# Designing a minibinder for Blastocystis MPT-synthase sulfurylase

This site on MPT-synthase sulfurylase (ISS) from Blastocystis mixes aliphatic and aromatic side chains with charged groups and exposed backbone. A binder has to cover the oily parts while finding partners for the polar groups it shields from water. Every structure here, and every gain, loss or lack of change, is estimated by computation rather than measured.

Target, possibly one domain of the protein: MPTTISEELLQKMRQYATSFTKDLPPENVIHCEELWKLMSESEEYILLVDTRSDEEINVSRITGAISYSEYLERLDNENFPFVKTICYSTIGGRSCNVVKELIKKGVNAYSLEGGLIEWCNSEHGDLVDSKGNPTHLVHVFNPDYRPLFNSSYVCVY

Starting 65-residue minibinder: QKSFNFTEEQLIKLFDLFAKFKEEYPEYFEDGEISIFELLSALDNPDFEDFNDEIKDFRKSILNN

Predicted complex (target, then binder):
């Protein structure tokens, strides 16, 4: 069995993640269970945006995510036809700031609480590489963040 | 990139410091998360005097890693 993040470490990570999203309206924050239901059980159109750097997303991403640079090109032209724009980053800091700006532009935007750390520790937290193939690789942003990810992941930095 | 080889206790303290620092100085987080280096550099800025002792203690703890 892979080892999981300790409860105390998870609680402190969550306190930090919440410090970003507490400045958003609560209706603009989404959690991993809700995202999974949208991806697996809903026919609702969503746009999933990885707000990390291209280097980070090129290691792995949540299935179906587009890069932030690709999203910015599309945003400049028009709103997408998708109803919900769901943004994530490693812990939710970058994505929360992106969502704040998108809300000002009238976009139906959400930040994924706790980002990839919560996703990778969730029951269905699968990742894919740039070709769409399943992978256990994850860019951890900082090599000291390895303990935040369960032991089934191979951490890149 | 180099690792500080944090113990679990040190990583818990790091997130505690990040959260406290963000609460008091949210303007430094306008681009998202800050680096460990940016947190540690607060010792050199008198505007952050409320955190100096905690950051000094944290810096000492990681130097022994």
């Amino acid at each position: 069995m892979p080892t999981t993040i300790s409860e105390e470490l998870l609680q402190k990570m969550r306190q930090y993640a919440t410090s970003f999203t507490k400045d958003l309206p609560p209706e603009n924050v989404i959690h991993c269970e809700e995202l999974w239901k949208l991806m697996s059980e809903s026919e609702e159109y969503i746009l999933l945006v990885d707000t990390r750097s291209d280097e980070e997303i090129n290691v792995s991403r949540i299935t179906g995510a587009i890069s932030y640079s690709e999203y910015l090109e599309r945003l400049d032209n028009e709103n997408f036809p998708f109803v919900k724009t769901i943004c994530y980053s490693t812990i939710g800091g970058r994505s929360c700031n992106v969502v704040k700006e998108l809300i000002k532009k009238g976009v139906n935007a959400y930040s994924l609480e706790g980002g990839l750390i919560e996703w990778c520790n969730s029951e269905h937290g699968d990742l894919v590489d740039s070709k769409g193939n399943p992978t256990h690789l994850v860019h951890v942003f900082n090599p000291d963040y390895r303990p935040l990810f369960n032991s089934s992941y191979v951490c890149v930095y | 990139q180099k690792s500080f080889n944090f113990t679990e206790e040190q990583l818990i303290k790091l997130f505690d410091l990040f959260a406290k620092f963000k609460e008091e100085y949210p303007e430094y987080f306008e681009d998202g998360e800050i680096s460990i280096f940016e947190l540690l550099s607060a010792l050199d800025n008198p505007d952050f005097e409320d955190f100096n002792d905690e950051i000094k203690d944290f810096r000492k703890s990681i130097l022994n890693n």

Each design mutates the best design so far and is compared with it. Target residues are labelled as such; all others belong to the binder.

## The loops and the first helix

The first design combines F4P, I34Q and I36Q, and the predicted effect is strongly negative. Originally, the backbone of loop residue F4 hydrogen-bonds to target D144, while both isoleucines graze the target. The mutant has no reliable binding pose. Proline lacks an amide hydrogen and glutamine is polar, so either backbone bonding or nonpolar packing could suffer.

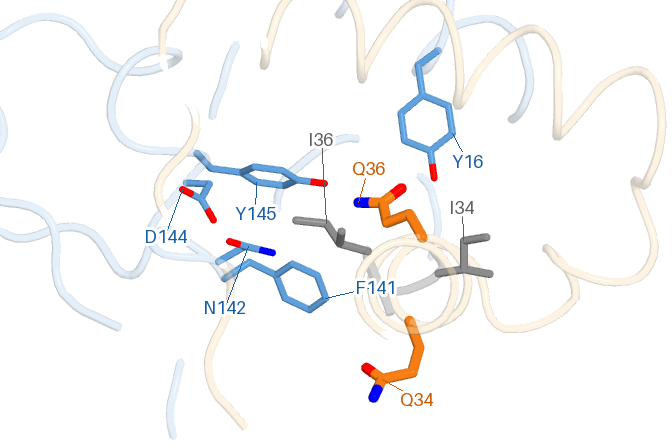
I36Q and I34Q, laid onto the earlier pose near target Y16, N142 and D144, with old side chains gray, new ones orange and target residues blue. In every panel, a dashed line is a polar contact in that particular model; only those that persist from model to model count as bonds in the text.

Pairing S3E with A19G has a negative predicted effect. E3 still rests against target P143 but loses serine's hydrogen bond to target D144, which may repel the new acid. In helix 1, glycine gives up most of alanine's contact with target Y16.

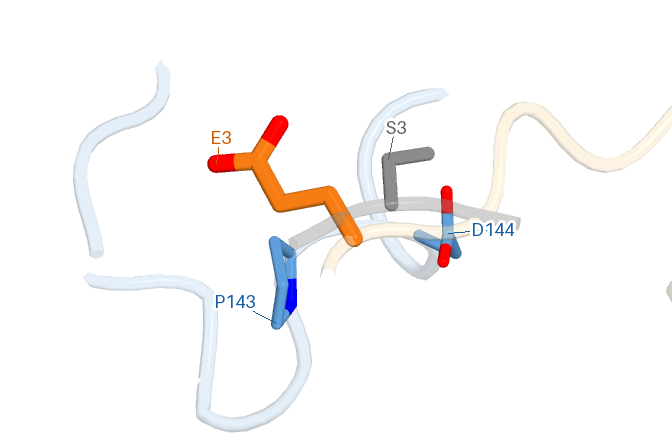
S3E beside target P143 and D144.

For F15L with F37E, the predicted effect is positive, and both are carried forward. F15 in helix 1 reaches target L9, K12, M13, Y16, I91, Y145 and L148, of which leucine keeps only K12 and M13. Position 37 makes no lasting target contact, but its neighbour I36 now meets target N142. Perhaps the smaller leucine lets the binder settle differently, though neither mutation is tested alone.

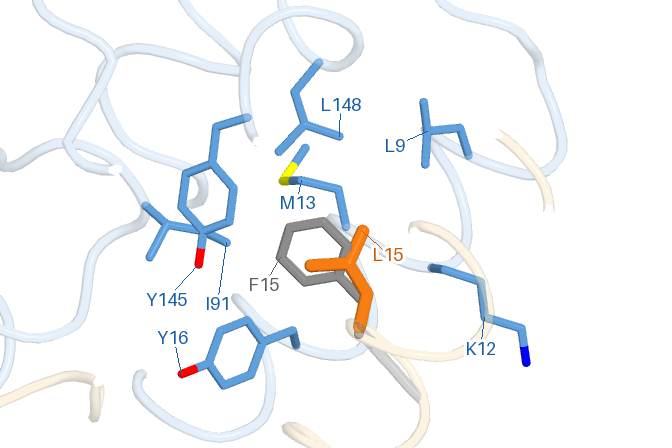
F15L among target K12, M13, Y16 and Y145.

Q1Y and F29L together have a strongly negative predicted effect. Y1 gains packing against target F141 and P143, but shrinking loop residue F29 loses target Y16 and nearly loses target F20. F4, E33 and I36 also shed contacts, suggesting a wider disturbance.

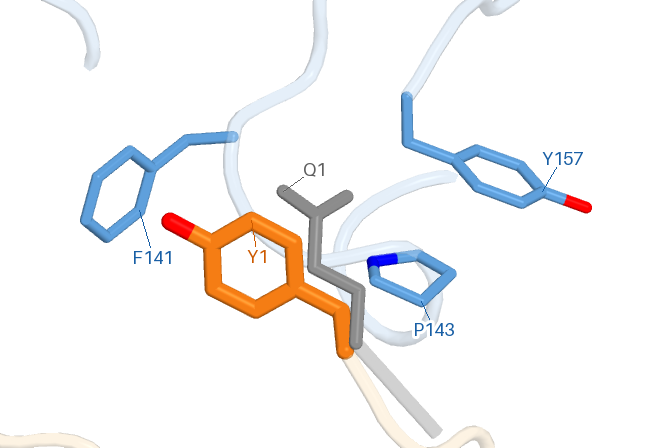
Q1Y near target F141, P143 and Y157.

With F18L, S35T and L40F, the predicted effect is positive, making this the best design so far. L18 in helix 1 keeps the contact with target Y16, while positions 35 and 40 make no steady contact. L11 gains target Y145, and E33 gains packing against target G93 and a hydrogen bond to the backbone of target R94. The benefit may therefore be indirect.

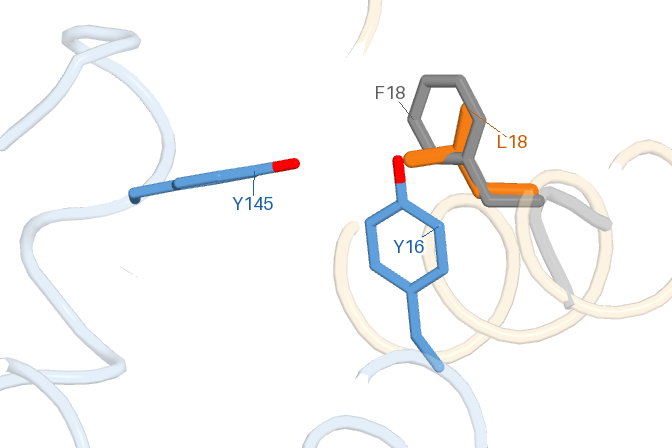
F18L beside target Y16 and Y145.

The predicted effect of Q1V with L15S is strongly negative, and no dependable pose emerges. Q1 only skims the target, whereas L15 sits against target K12 and M13. Placing a small polar serine in that nonpolar contact is the likelier cause.

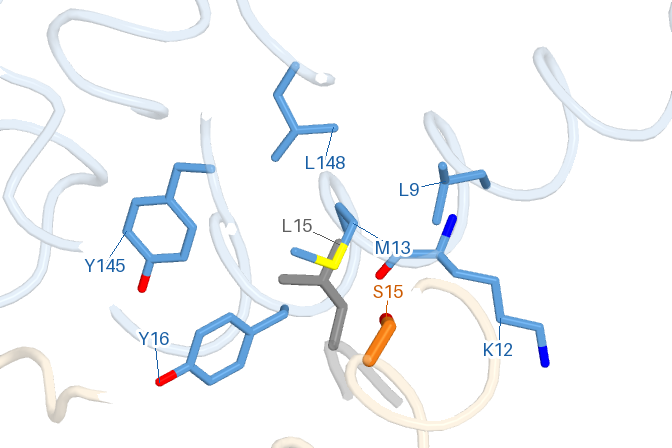
L15S facing target K12, M13 and Y16.

## The connecting loop and its neighbours

I12V with E33F gives a negative predicted effect. V12 keeps its helix contacts with target E8, L9 and K12. F33 finds new nonpolar partners, including target Y145 and L148, but forfeits glutamate's salt bridge to target R94 and its hydrogen bonds to the backbone of target I91 and R94. Added packing seems a poor substitute for these polar links.

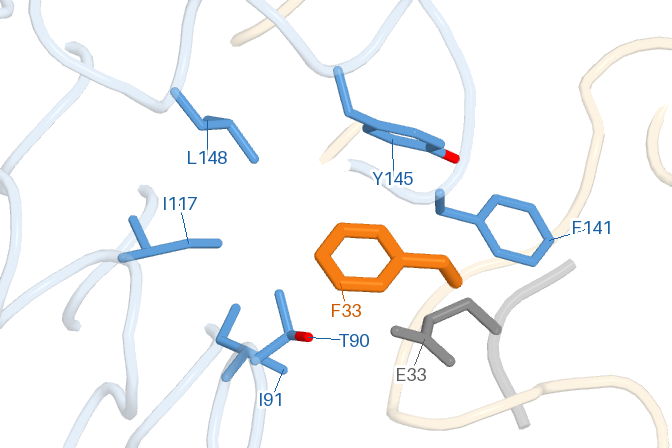
E33F near target I91, F141 and Y145, with the old binder laid onto the new pose.

Combining Q1W, D31E and E33I also produces a negative predicted effect. W1 rests on target P143, and position 31 remains marginal. I33 lies against target Y16, F20 and F141, but its side chain can form neither salt bridges nor hydrogen bonds, again suggesting that the carboxylate matters.

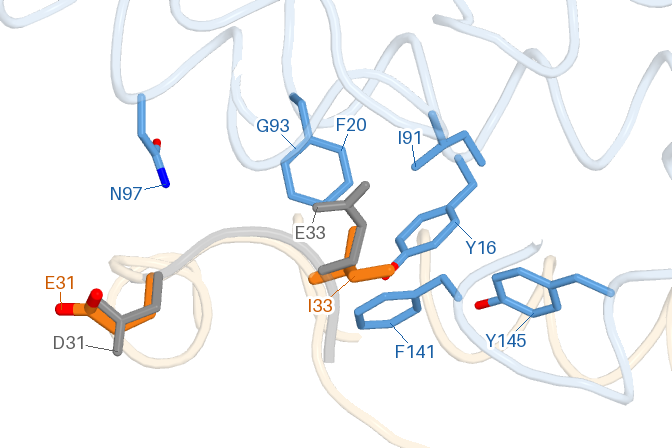
E33I and D31E near target Y16, F20, N97 and F141.

E8Q, F29L and E30Q have a strongly negative predicted effect. Q8 loses the hydrogen bond to target S6, and L29 leaves target Y16 and F20, while Q30 preserves the backbone bond to target N97. F29L is common to this design and an earlier large setback, which points to the missing ring without isolating it.

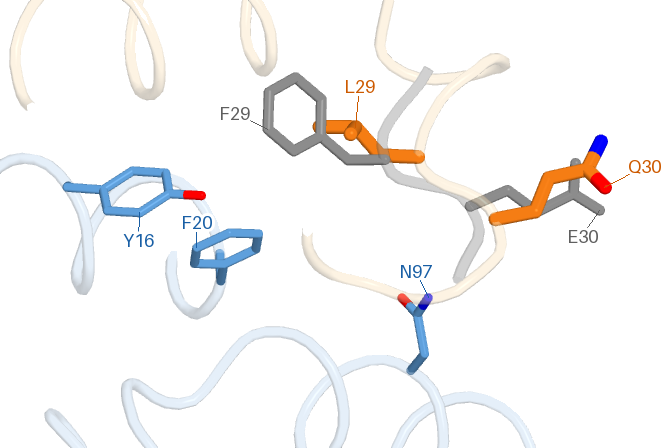
F29L and E30Q beside target Y16, F20 and N97.

For F29W with I34V, the predicted effect is negative. Tryptophan keeps the aromatic packing and adds a hydrogen bond to target Y16, while V34 stays peripheral. However, E33 loses its bonds to the target backbone, so the larger ring or the smaller valine may shift the loop.

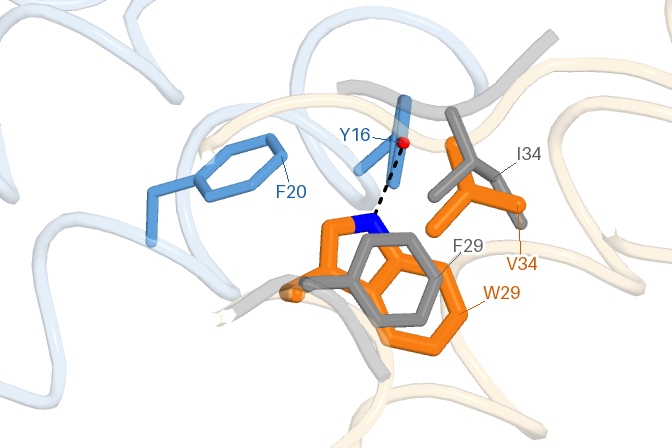
F29W and I34V near target Y16 and F20.

## The helical face and the aromatic patch

A design carrying E8D, A19P and E30V is predicted to be neutral and is not kept. D8 trades the hydrogen bond to target S6 for contact with target L9, P19 still touches target Y16, and V30 retains the backbone bond to target N97. Gains elsewhere may offset the lost salt bridge between E23 and target K22.

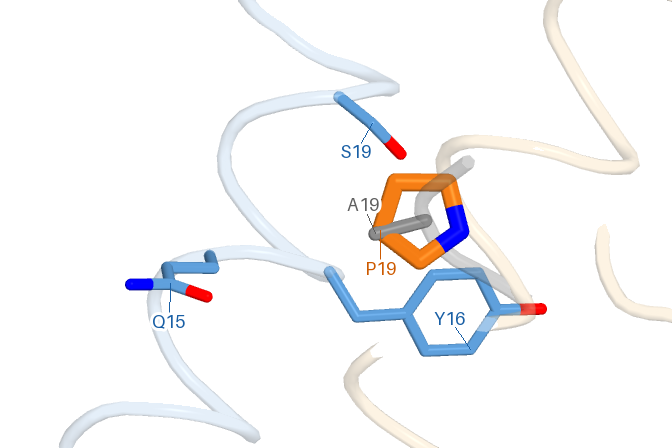
A19P beside target Q15, Y16 and S19.

E23D with I36V leaves the prediction essentially unchanged, and neither is adopted. The shorter acid still pairs with target K22, while V36 in helix 2 loosens its contact with target N142.

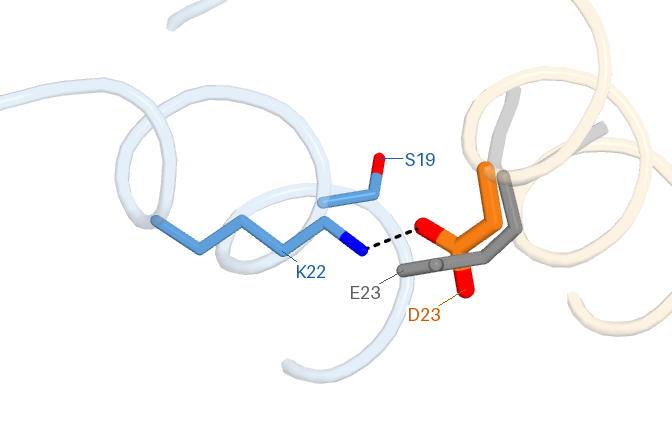
E23D near target S19 and K22.

L11T, L15G and E33L bring a strongly negative predicted effect, with no trustworthy pose. They remove both leucines facing target L9, M13 and L148, along with the acid that pairs with target R94. Glycine may also weaken the helix, so several causes are plausible.

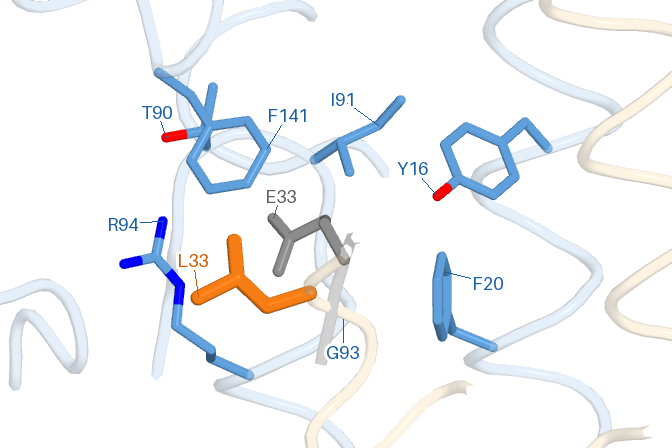
E33L laid onto the earlier pose, near target I91, G93 and R94.

The predicted effect of L18V with F29E is strongly negative. V18 still meets target Y16, but E29 loses that contact and only brushes target F20. A charged group probably suits these rings poorly. Binder K22 also loses its polar links to target S19 and D23.

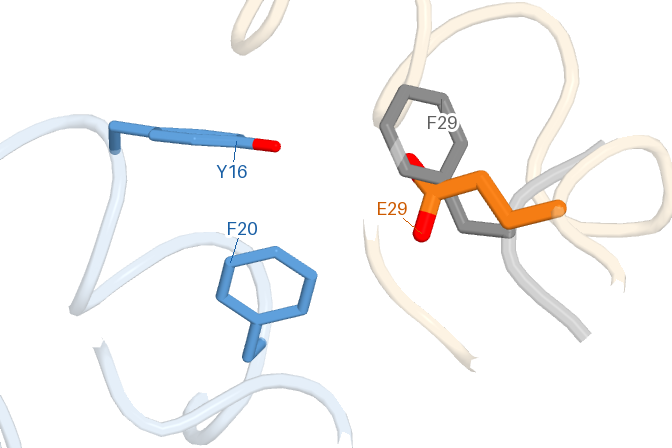
F29E facing target Y16 and F20.

## The N-terminal segment and the edges of the site

Q1S with F4M has a neutral predicted effect and is not carried forward. Position 1 stays at the fringe. M4 loses packing against target D144 but keeps the backbone hydrogen bond, which needs no aromatic ring.

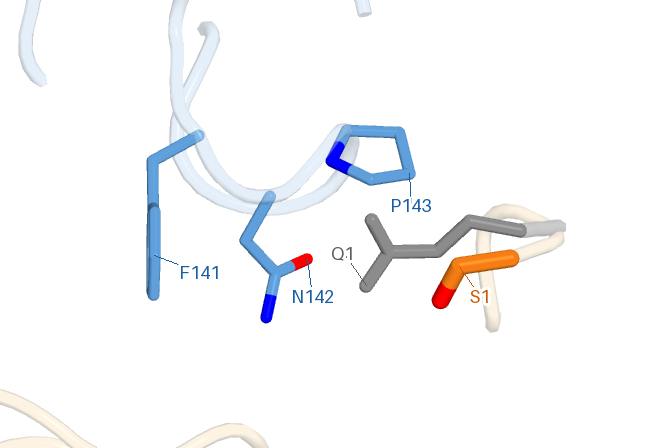
Q1S near target F141, N142 and P143.

For E8Y with G32Q, the predicted effect is strongly negative, and the binder cannot be placed with confidence. E8 normally hydrogen-bonds to target S6, and G32 lies close to target G93 and R94. Tyrosine may crowd the start of the helix, or the loop may need glycine's small size and flexibility.

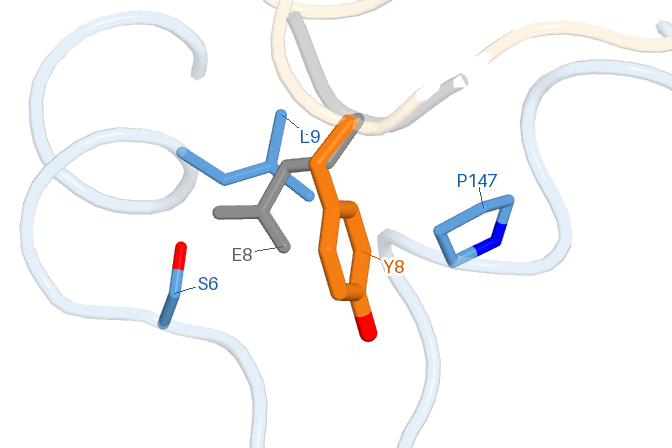
E8Y laid onto the earlier pose, near target S6, L9 and P147.

Q1H and D31T make little predicted difference, so the best design so far stands. H1 settles against target P143, while T31, like the aspartate it replaces, only grazes target R94 and N97.

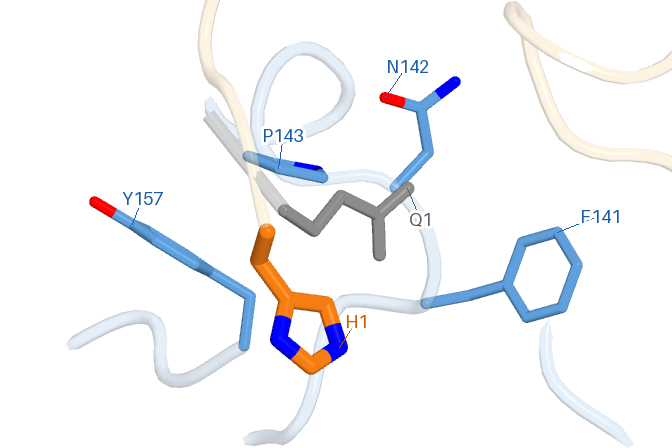
Q1H near target F141, P143 and Y157.

N5Y with K22A has a negative predicted effect. Y5 keeps the backbone bond to target D144. In helix 1, alanine loses lysine's salt bridge to target D23, hydrogen bond to the backbone of target S19 and packing against target F20, making K22A the likelier cause.

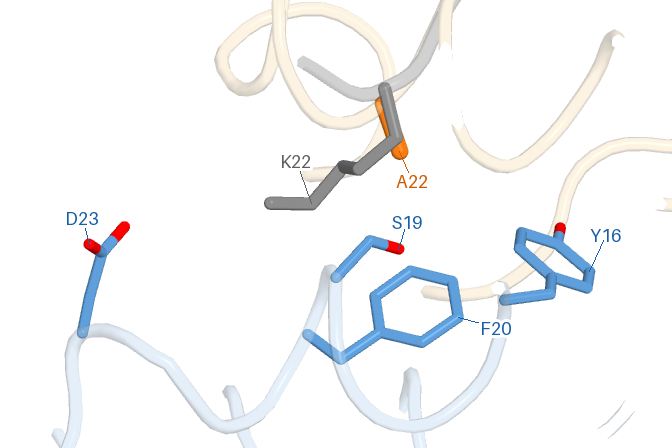
K22A beside target S19, F20 and D23.

With F6L and L18M, the predicted effect is positive, and both are kept. L6 maintains packing against target D144 and adds a backbone hydrogen bond to it, while M18 still meets target Y16. I36 also gains target D144, although E33 loses its bond to target I91 and packing on target G93. A closer fit around that aspartate may outweigh those losses.

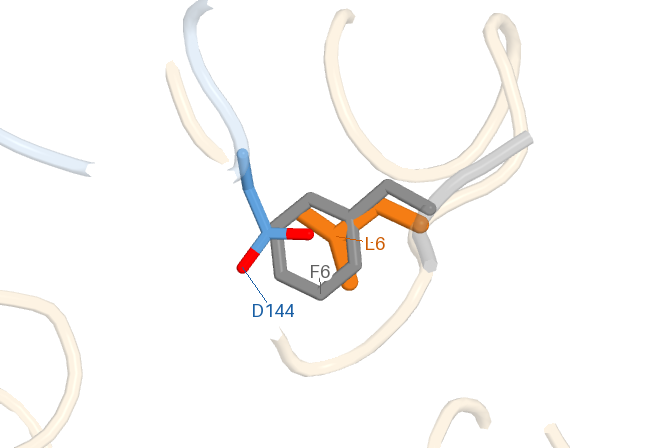
F6L beside target D144.

## The whole interface

This last design is the best overall, carrying F6L, F15L, F18M, S35T, F37E and L40F. Relative to the start, the predicted effect is strongly positive, and the interface is modelled with confidence.

Final sequence: QKSFNLTEEQLIKLLDLMAKFKEEYPEYFEDGEITIEELFSALDNPDFEDFNDEIKDFRKSILNN

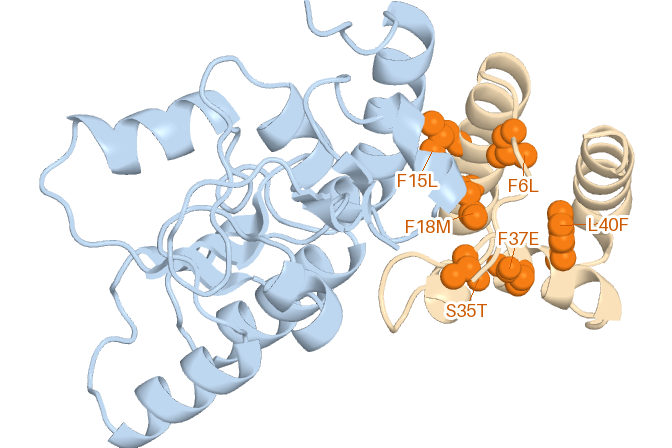
The final complex, with the target pale blue, the binder pale orange and side chains that differ from the start as orange spheres.

The predictions favor a nonpolar face on helix 1, with L11, I12 and L15 covering the region around target L9 and M13, and M18 against target Y16. Designs with leucine at 15 fare better than those with phenylalanine, serine or glycine. Salt bridges border this face, joining D16, K22 and an acid at 23 to target K12, D23 and K22, respectively.

In the loops, they favor phenylalanine at 29 against target Y16 and F20, glutamate at 33 beside target R94, and backbone hydrogen bonds from positions 4 to 6 to target D144, supported by S3. Positions 1, 30 and 31 accept some variation. Because mutations come in groups, the warnings remain inferences: avoid proline at 4, very small or polar residues at 15, alanine at 22, loss of the ring at 29, and nonpolar replacements at 33.